Biochemist: The target is the head-tail connector protein from Latilactobacillus: MADERIAEILETVKMNLRIDWKDDDGLIKHKIKRSFKYFETITGATLDFDDDSAELELLLERVRYDWNNALDDFEVNFKREIFALIMTKAVEAEPNGED

The starting nanobody, numbered sequentially along its chain, is: EVQLVESGGGLVQTGGSLRLSCTASGSLSRFLGMGWYRQVPGTQYELVAGITGSGIIVYEDSVKGRFTISRDNAKNTLYLQMNSLKPEDTGMYYCAGLFRGSSPPSWGQGTQVTVSS

Folding the sequences together gives this model.
């Protein structure tokens, strides 16, 4: 993941969490990177995390759960979305995947 | 390419049970996600139950408590145990799976489940 994209996602995370200080930027970036790796691992794919994508929405939620010390609950609460991402993203990764 | 073959469908009375099987031509230990989908012709596919390679299990609300997804890696087989069947469970049931190194997801040809009143 490019450093420029991580910086964009960091600002989105801070906005969503109402964080206006810089002292935790390194910690939050680390949480963002962990979540990138998590989703690429469970999907077996390189993901783009484009604006408005399902994977970006899920990444932002996982980082929020991580920030709130609630990461153990993320998979339970988003299991349907995680399963859908796995099955749909493989299709979307091919130019003419099945609908 | 992984091939999936379903079996175990049939005609059963309301309240009955069926066990669907989905046998893969390759090792199940390589799957990233597998699931059972159902369709009444002319409608959209509905996820019934799914399992990820990491062990996350999901069920559609209407089947929770009645259906159980499981796997047997030694037999390369995914199961759907269906208990307390209702007429609304009638449909063609498909197994689908995404396997590492294989894209797009593989789909079986389906097995018919019919639940009579």
């Amino acid at each position: 993941m490019a450093d420029e994209r991580i910086a964009e996602i960091l600002e989105t995370v801070k906005m969503n969490l109402r964080i206006d200080w810089k002292d935790d930027d390194g910690l939050i970036k680390h949480k963002i990177k962990r979540s990138f790796k998590y989703f690429e691992t469970i999907t077996g794919a390189t993901l783009d995390f484009d604006d408005d994508s399902a994977e970006l929405e899920l990444l932002l939620e996982r980082v929020r759960y991580d920030w709130n010390n609630a990461l153990d609950d993320f998979e339970v609460n988003f299991k349907r979305e995680i399963f859908a991402l796995i099955m749909t993203k493989a299709v979307e990764a091919e130019p003419n995947g099945e609908d | 390419e992984v091939q999936l073959v379903e079996s175990g469908g049939g005609l059963v009375q309301t309240g009955g049970s069926l066990r669907l099987s989905c046998t893969a031509s390759g090792s199940l230990s390589r799957f990233l996600g597998m699931g059972w989908y159902r369709q009444v012709p002319g409608t959209q596919y509905e996820l019934v139950a799914g399992i990820t390679g990491s062990g996350i299990i999901v069920y559609e609300d209407s089947v929770k408590g009645r259906f159980t997804i499981s796997r047997d890696n030694a037999k390369n087989t995914l199961y759907l145990q269906m208990n307390s069947l209702k007429p609304e469970d009638t449909g063609m049931y498909y197994c689908a799976g995404l396997f590492r190194g294989s894209s797009p997801p593989s789909w079986g040809q389906g097995t018919q489940v019919t639940v009579s009143s």

Structural biologist: The structures and binding effects may be plausible, but all are computed rather than measured.

Biochemist: What does Y59W+S103R do to the nanobody?

Structural biologist: It is predicted to weaken binding. Originally, Tyr59 in CDR2 makes a backbone hydrogen bond to the target's Arg80, and Ser103 in CDR3 bonds to the backbone of the target's Ala90. The mutant has no reliable docked structure, so neither larger side chain can be singled out. We keep the starting design.

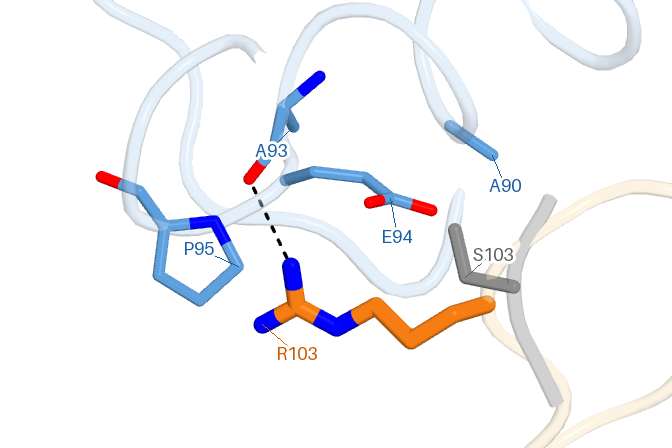
S103R near the target's Ala90, Ala93 and Glu94, with the old side chain in gray, the new one in orange and target residues in blue. Dashes in these pictures mark polar contacts in a single prediction; the text goes by what most predictions agree on, which may be fewer bonds.

Biochemist: How about I56L, in CDR2?

Structural biologist: Predicted affinity rises. Like isoleucine, leucine rests against the target's Glu75, Lys79 and Ile82. Nearby, the binder's Thr52 gains packing on the target's Phe83 and its Ile57 gains a backbone hydrogen bond to Lys79, although its Leu32 loses contact with the target's Gly44. Moving the side chain's branch point may let CDR2 settle more snugly. This becomes the current lead.

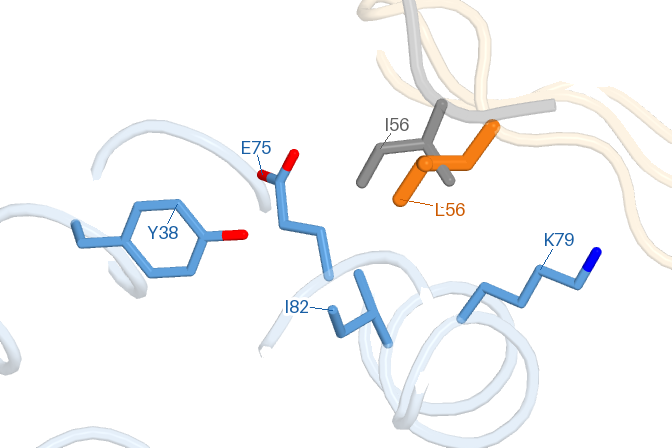
I56L beside the target's Glu75, Lys79 and Ile82.

Biochemist: And G33I+M34F, in CDR1?

Structural biologist: That mutant is much less likely to bind, by the model. Both original residues lie at the edge of contact with the target's Phe83 and Met87, and Gly33 also grazes its Ile86. No convincing binding mode emerges after the change. Added bulk may hold the helix away, but the two effects cannot be separated here.

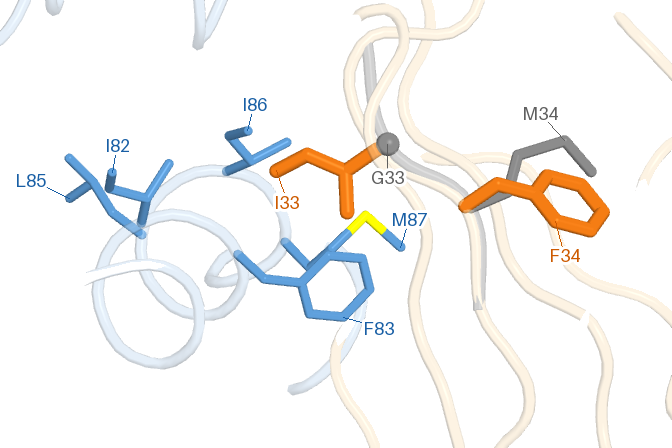
G33I+M34F laid onto the earlier design's pose, near the target's Phe83, Ile86 and Met87.

Biochemist: What happens with L98F, in CDR3?

Structural biologist: It is predicted to destabilize the complex severely. Leucine packs against the target's Ile86, whereas the phenylalanine mutant cannot be placed with confidence. Both are hydrophobic, so the rigid benzene ring may simply be a poor fit. Leu98 stays.

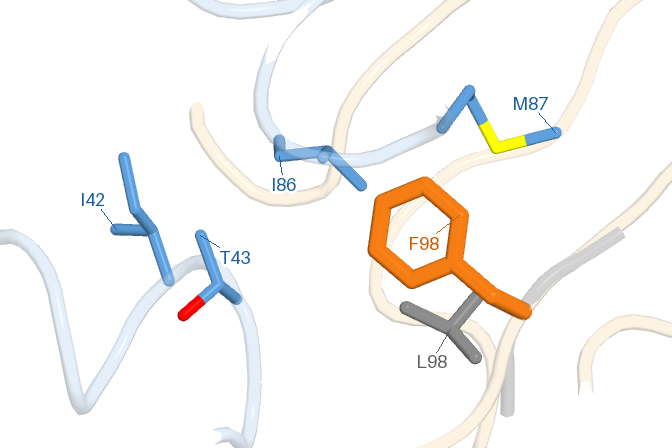
L98F superimposed on the earlier design's pose, near the target's Thr43 and Ile86.

Biochemist: Take G35L+G50R. How does that compare?

Structural biologist: Predicted affinity falls sharply. Both binder glycines skim the target's Phe83, and Gly35 also its Met87. The mutant's placement is uncertain. Glycine has no side chain, so these positions may provide room for the target's hydrophobic residues, which leucine or a charged arginine could take away.

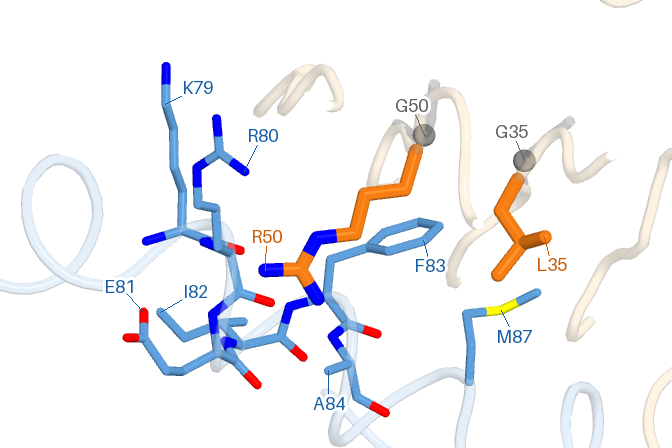
G35L+G50R laid onto the earlier design's pose, near the target's Phe83 and Met87.

Biochemist: What about L98H+P104G, both in CDR3?

Structural biologist: The pair is predicted to strengthen binding. Where leucine packs on the target's Ile86, histidine hydrogen-bonds to that residue's backbone, something phenylalanine's ring cannot do. Binder position 104 has no lasting target contact as proline or glycine, though glycine could free the loop to adjust. Either substitution may contribute, and both join the current lead.

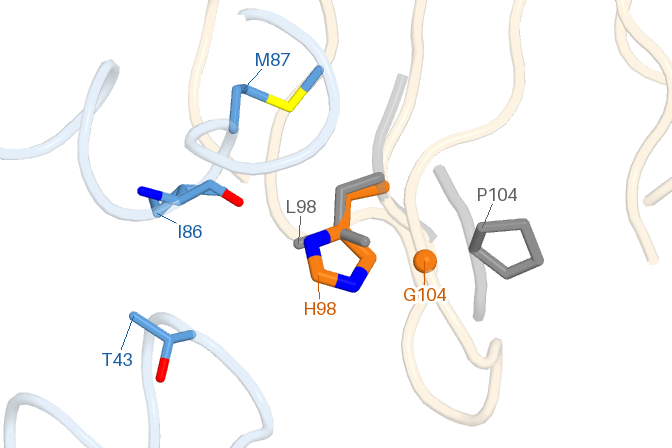
L98H+P104G with the target's Thr43, Ile86 and Met87.

Biochemist: Where does I57L+H98W leave us?

Structural biologist: With a mutant far less likely to bind, by the model. Tryptophan packs on the target's Ile86 and Lys89 but gives up histidine's hydrogen bond. Leu57 only brushes the target's Lys79, losing the backbone bond there. The binder's Arg100 also loses its bond to the target's Thr41 backbone, while its Val58 gains packing on Phe83. The extra packing apparently cannot make up for the lost polar contacts, so the current lead stands.

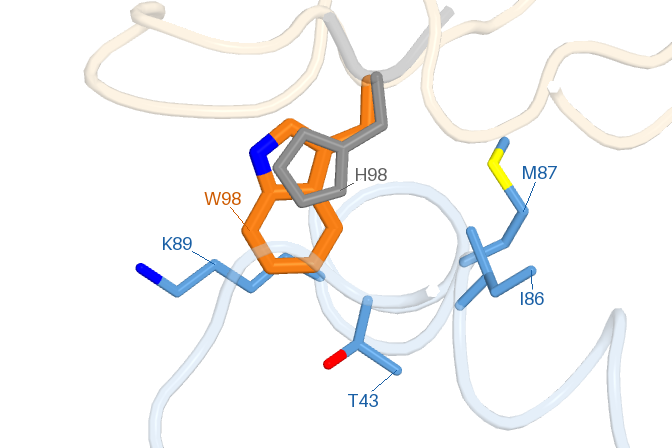
H98W beside the target's Ile86 and Lys89.

Biochemist: What does G33D do on its own?

Structural biologist: It is predicted to weaken binding greatly. The binder's Gly33 just reaches the target's Phe83, Ile86 and Met87, and with aspartate there is no trustworthy pose. A carboxylate would probably be both crowded and poorly solvated against that hydrophobic surface.

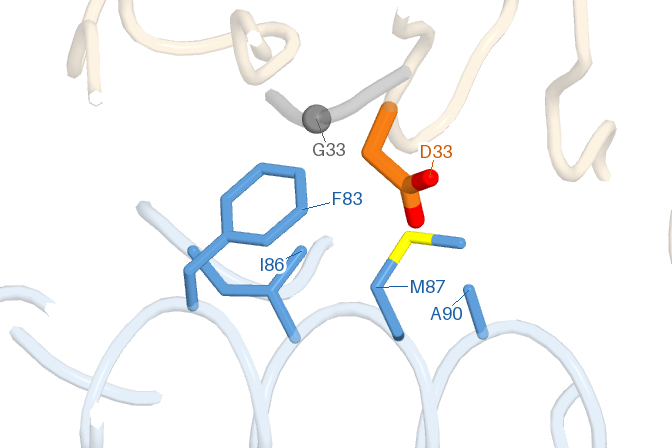
G33D near the target's Phe83, Ile86 and Met87.

Biochemist: And A96V+R100I, in CDR3?

Structural biologist: Predicted affinity is about unchanged. Alanine hardly reaches the target's Met87, while valine packs on both Met87 and Ala90. Meanwhile, Ile100 loses arginine's hydrogen bond to the target's Thr41 backbone and finds no stable replacement. A gain and a loss may cancel, or both may matter little. Neither substitution is kept.

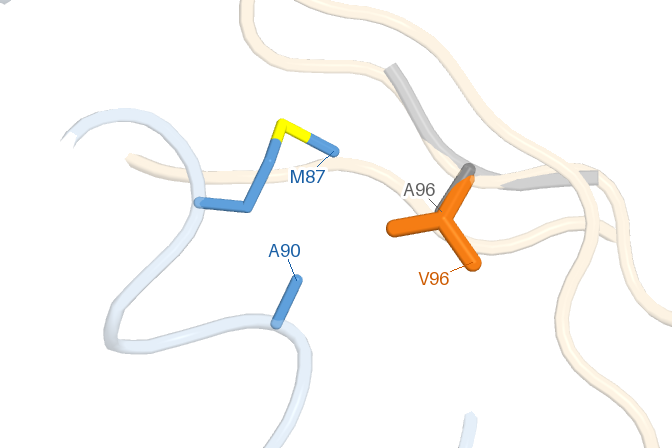
A96V beside the target's Met87 and Ala90.

Biochemist: How does G33V+P105Y fare?

Structural biologist: It is predicted to destabilize the complex markedly. Val33 packs on the target's Ile86, which glycine only grazes. In CDR3, Pro105 lies against the target's Lys89 and Ala90, whereas tyrosine meets Thr43, Ile86 and Ala90.

The whole nanobody shifts. Its Leu32, Tyr37 and Tyr45 gain packing on the target's Thr41, Met87 and Val91, respectively. But its Thr52 leaves Ile86, its Val58 leaves Arg80, and its Arg100 loses the bond to Thr41. The added bulk seems to force a poorer fit despite the new contacts.

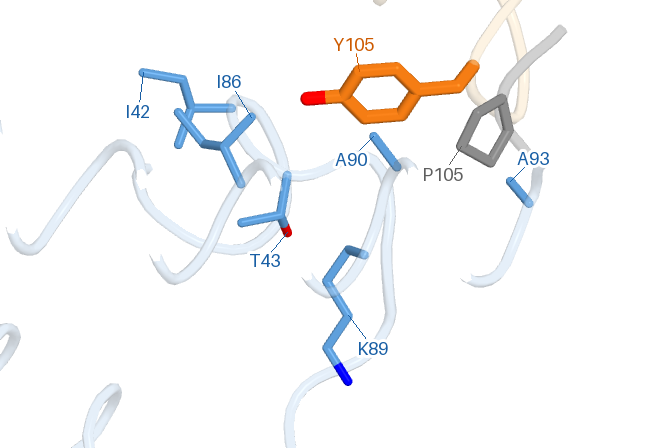
P105Y among the target's Thr43, Ile86, Lys89 and Ala90.

Biochemist: What is the result for G33Y+L56M?

Structural biologist: Predicted affinity drops steeply, and no dependable complex emerges. In the current lead, Gly33 sits close to the target's Phe83, Ile86 and Met87, and Leu56 packs on its Glu75, Lys79 and Ile82. Given the other substitutions at position 33, I suspect the tyrosine, but methionine's share is unknown.

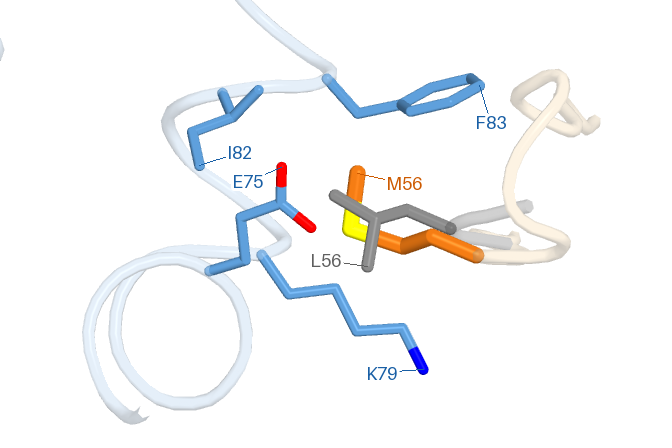
L56M near the target's Glu75, Lys79 and Ile82.

Biochemist: Suppose the binder carries G35E+G50D.

Structural biologist: Then it is much less likely to bind, by the model. Both glycines lightly touch the target's Phe83, and the mutant has no well-defined pose. Acidic side chains would bring bulk and charge against an aromatic ring, probably at a high cost in lost hydration. The glycines stay.

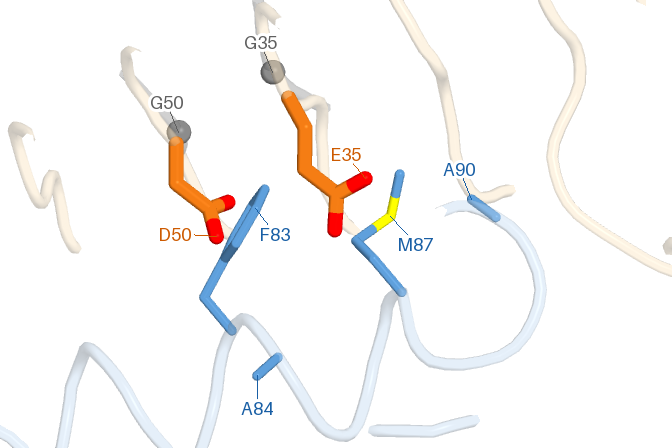
G35E+G50D superimposed on the earlier design's pose, near the target's Phe83 and Met87.

Biochemist: What about S54I+P105L?

Structural biologist: This pair is predicted to stabilize the complex. In CDR2, Ser54 scarcely contacts the target's Glu75, but isoleucine packs on its Ile42. In CDR3, leucine exchanges proline's contacts with the target's Lys89 and Ala90 for Met87, Ala90 and Val91. The binder's Val58 also gains packing on the target's Phe83. Both new aliphatic side chains find hydrophobic partners, which plausibly explains the gain, though I cannot divide the credit. This is now the current lead.

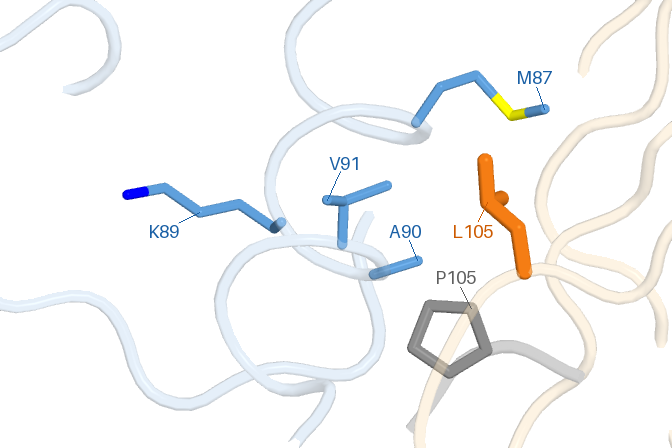
P105L with the target's Met87, Lys89, Ala90 and Val91.

Biochemist: How does G35V compare with that?

Structural biologist: Predicted affinity falls. The binder's valine packs on the target's Phe83 and Met87, which glycine merely skims. The contacts alone don't explain the decline, but the space may already be too tight for a branched side chain.

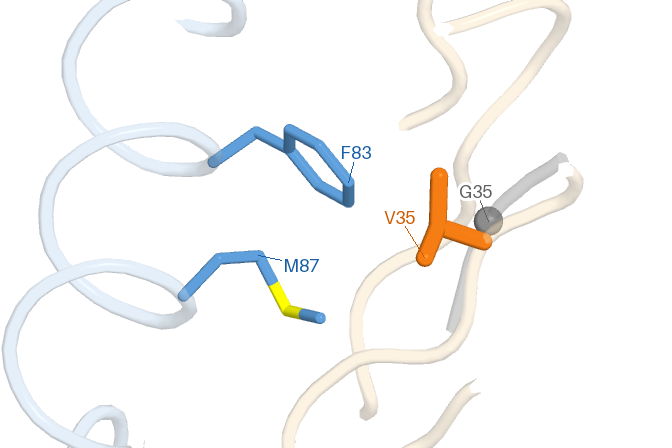
G35V beside the target's Phe83 and Met87.

Biochemist: And G35L at the same position?

Structural biologist: It is predicted to weaken binding substantially. Leucine also turns glycine's light touch into packing on the target's Phe83 and Met87, and the binder's Ile54 gains contact with the target's Glu75. A greater penalty for the larger side chain fits crowding, and suggests that leucine alone could account for the G35L+G50R result. Gly35 remains.

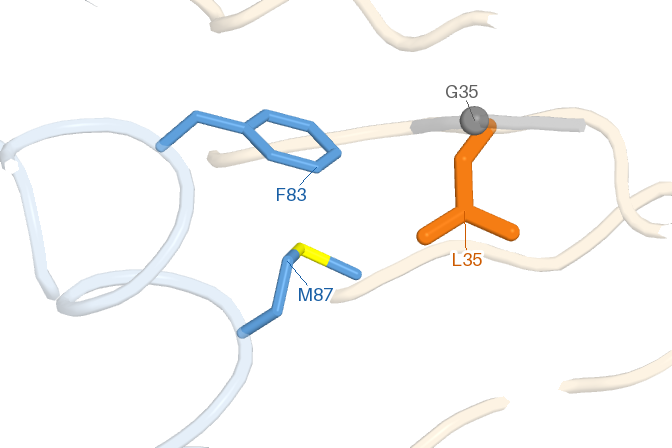
G35L beside the target's Phe83 and Met87.

Biochemist: What comes of M34F+R100L?

Structural biologist: The mutant is about as likely to bind as the current lead, by the model, and is not adopted. Phe34, like methionine, makes only marginal contact with the target's Phe83 and Met87. Leu100 brushes the target's Gly44 in place of arginine's bond to Thr41, so that bond again looks dispensable. The tolerance of Phe34 also points to Ile33 as the trouble in G33I+M34F, although the background differs.

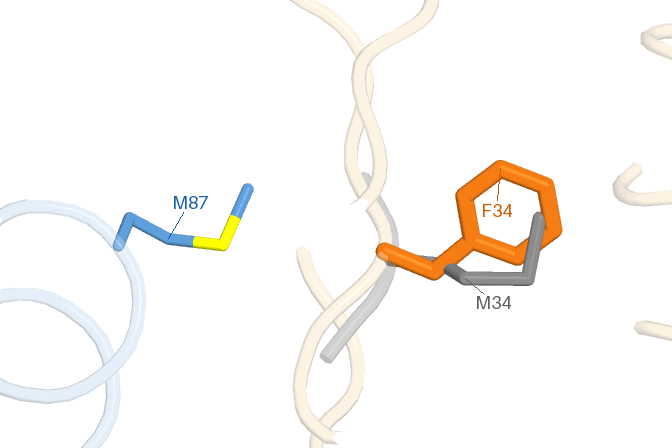
M34F near the target's Met87.

Biochemist: And G50K+S103N?

Structural biologist: Predicted affinity falls a long way, with no credible docking arrangement. In the current lead, Gly50 just touches the target's Phe83, and Ser103 its Ala90 and Ala93. Lysine could put bulk and charge against Phe83, but asparagine may also contribute, since neither position is ever changed alone.

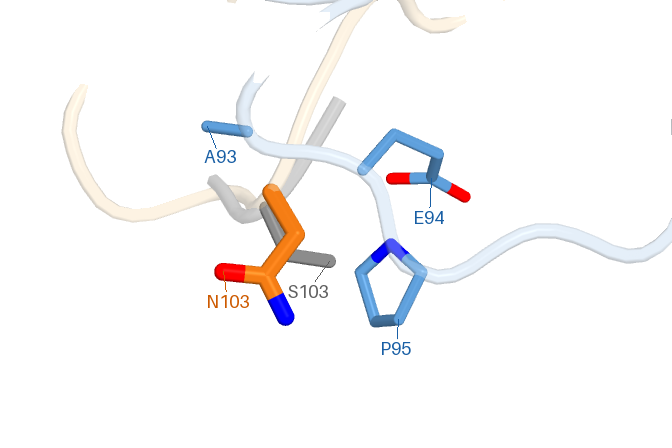
S103N laid onto the earlier design's pose, near the target's Ala93, Glu94 and Pro95.

Biochemist: Which design is best overall?

Structural biologist: The one carrying S54I+I56L+L98H+P104G+P105L. It has a confidently modelled interface and is far more likely to bind than the starting nanobody, by the model. Its sequence is: EVQLVESGGGLVQTGGSLRLSCTASGSLSRFLGMGWYRQVPGTQYELVAGITGIGLIVYEDSVKGRFTISRDNAKNTLYLQMNSLKPEDTGMYYCAGHFRGSSGLSWGQGTQVTVSS

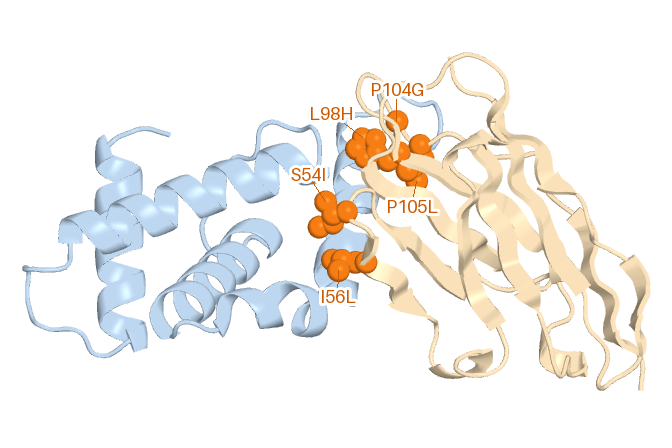
The whole final complex, with the target in pale blue, the binder in pale orange and side chains that differ from the start as orange spheres.

Biochemist: So what does this target want from a binder?

Structural biologist: The predictions favor a close, largely aliphatic fit along the target's helical surface from Glu75 to Val91. The binder's Leu47, Thr52 and Val58 surround the target's Phe83. Binder Leu56 covers Glu75, Lys79 and Ile82, Ile54 reaches Ile42, and Leu105 lies on Met87, Ala90 and Val91.

Polar contacts complete the fit. The binder's Ile57 and Tyr59 make backbone hydrogen bonds to the target's Lys79 and Arg80, and its Asp61 forms a salt bridge with Arg80. At binder position 98, the predictions favor histidine, which bonds to the target's Ile86 backbone, in combination with Gly104. Binder positions 34 and 100 appear more forgiving.

The things to avoid are phenylalanine or tryptophan at binder position 98 and added bulk or charge at positions 33 and 35, and probably 50. The predictions favor keeping those three as glycine, apparently to leave room for the target's Phe83, Ile86 and Met87.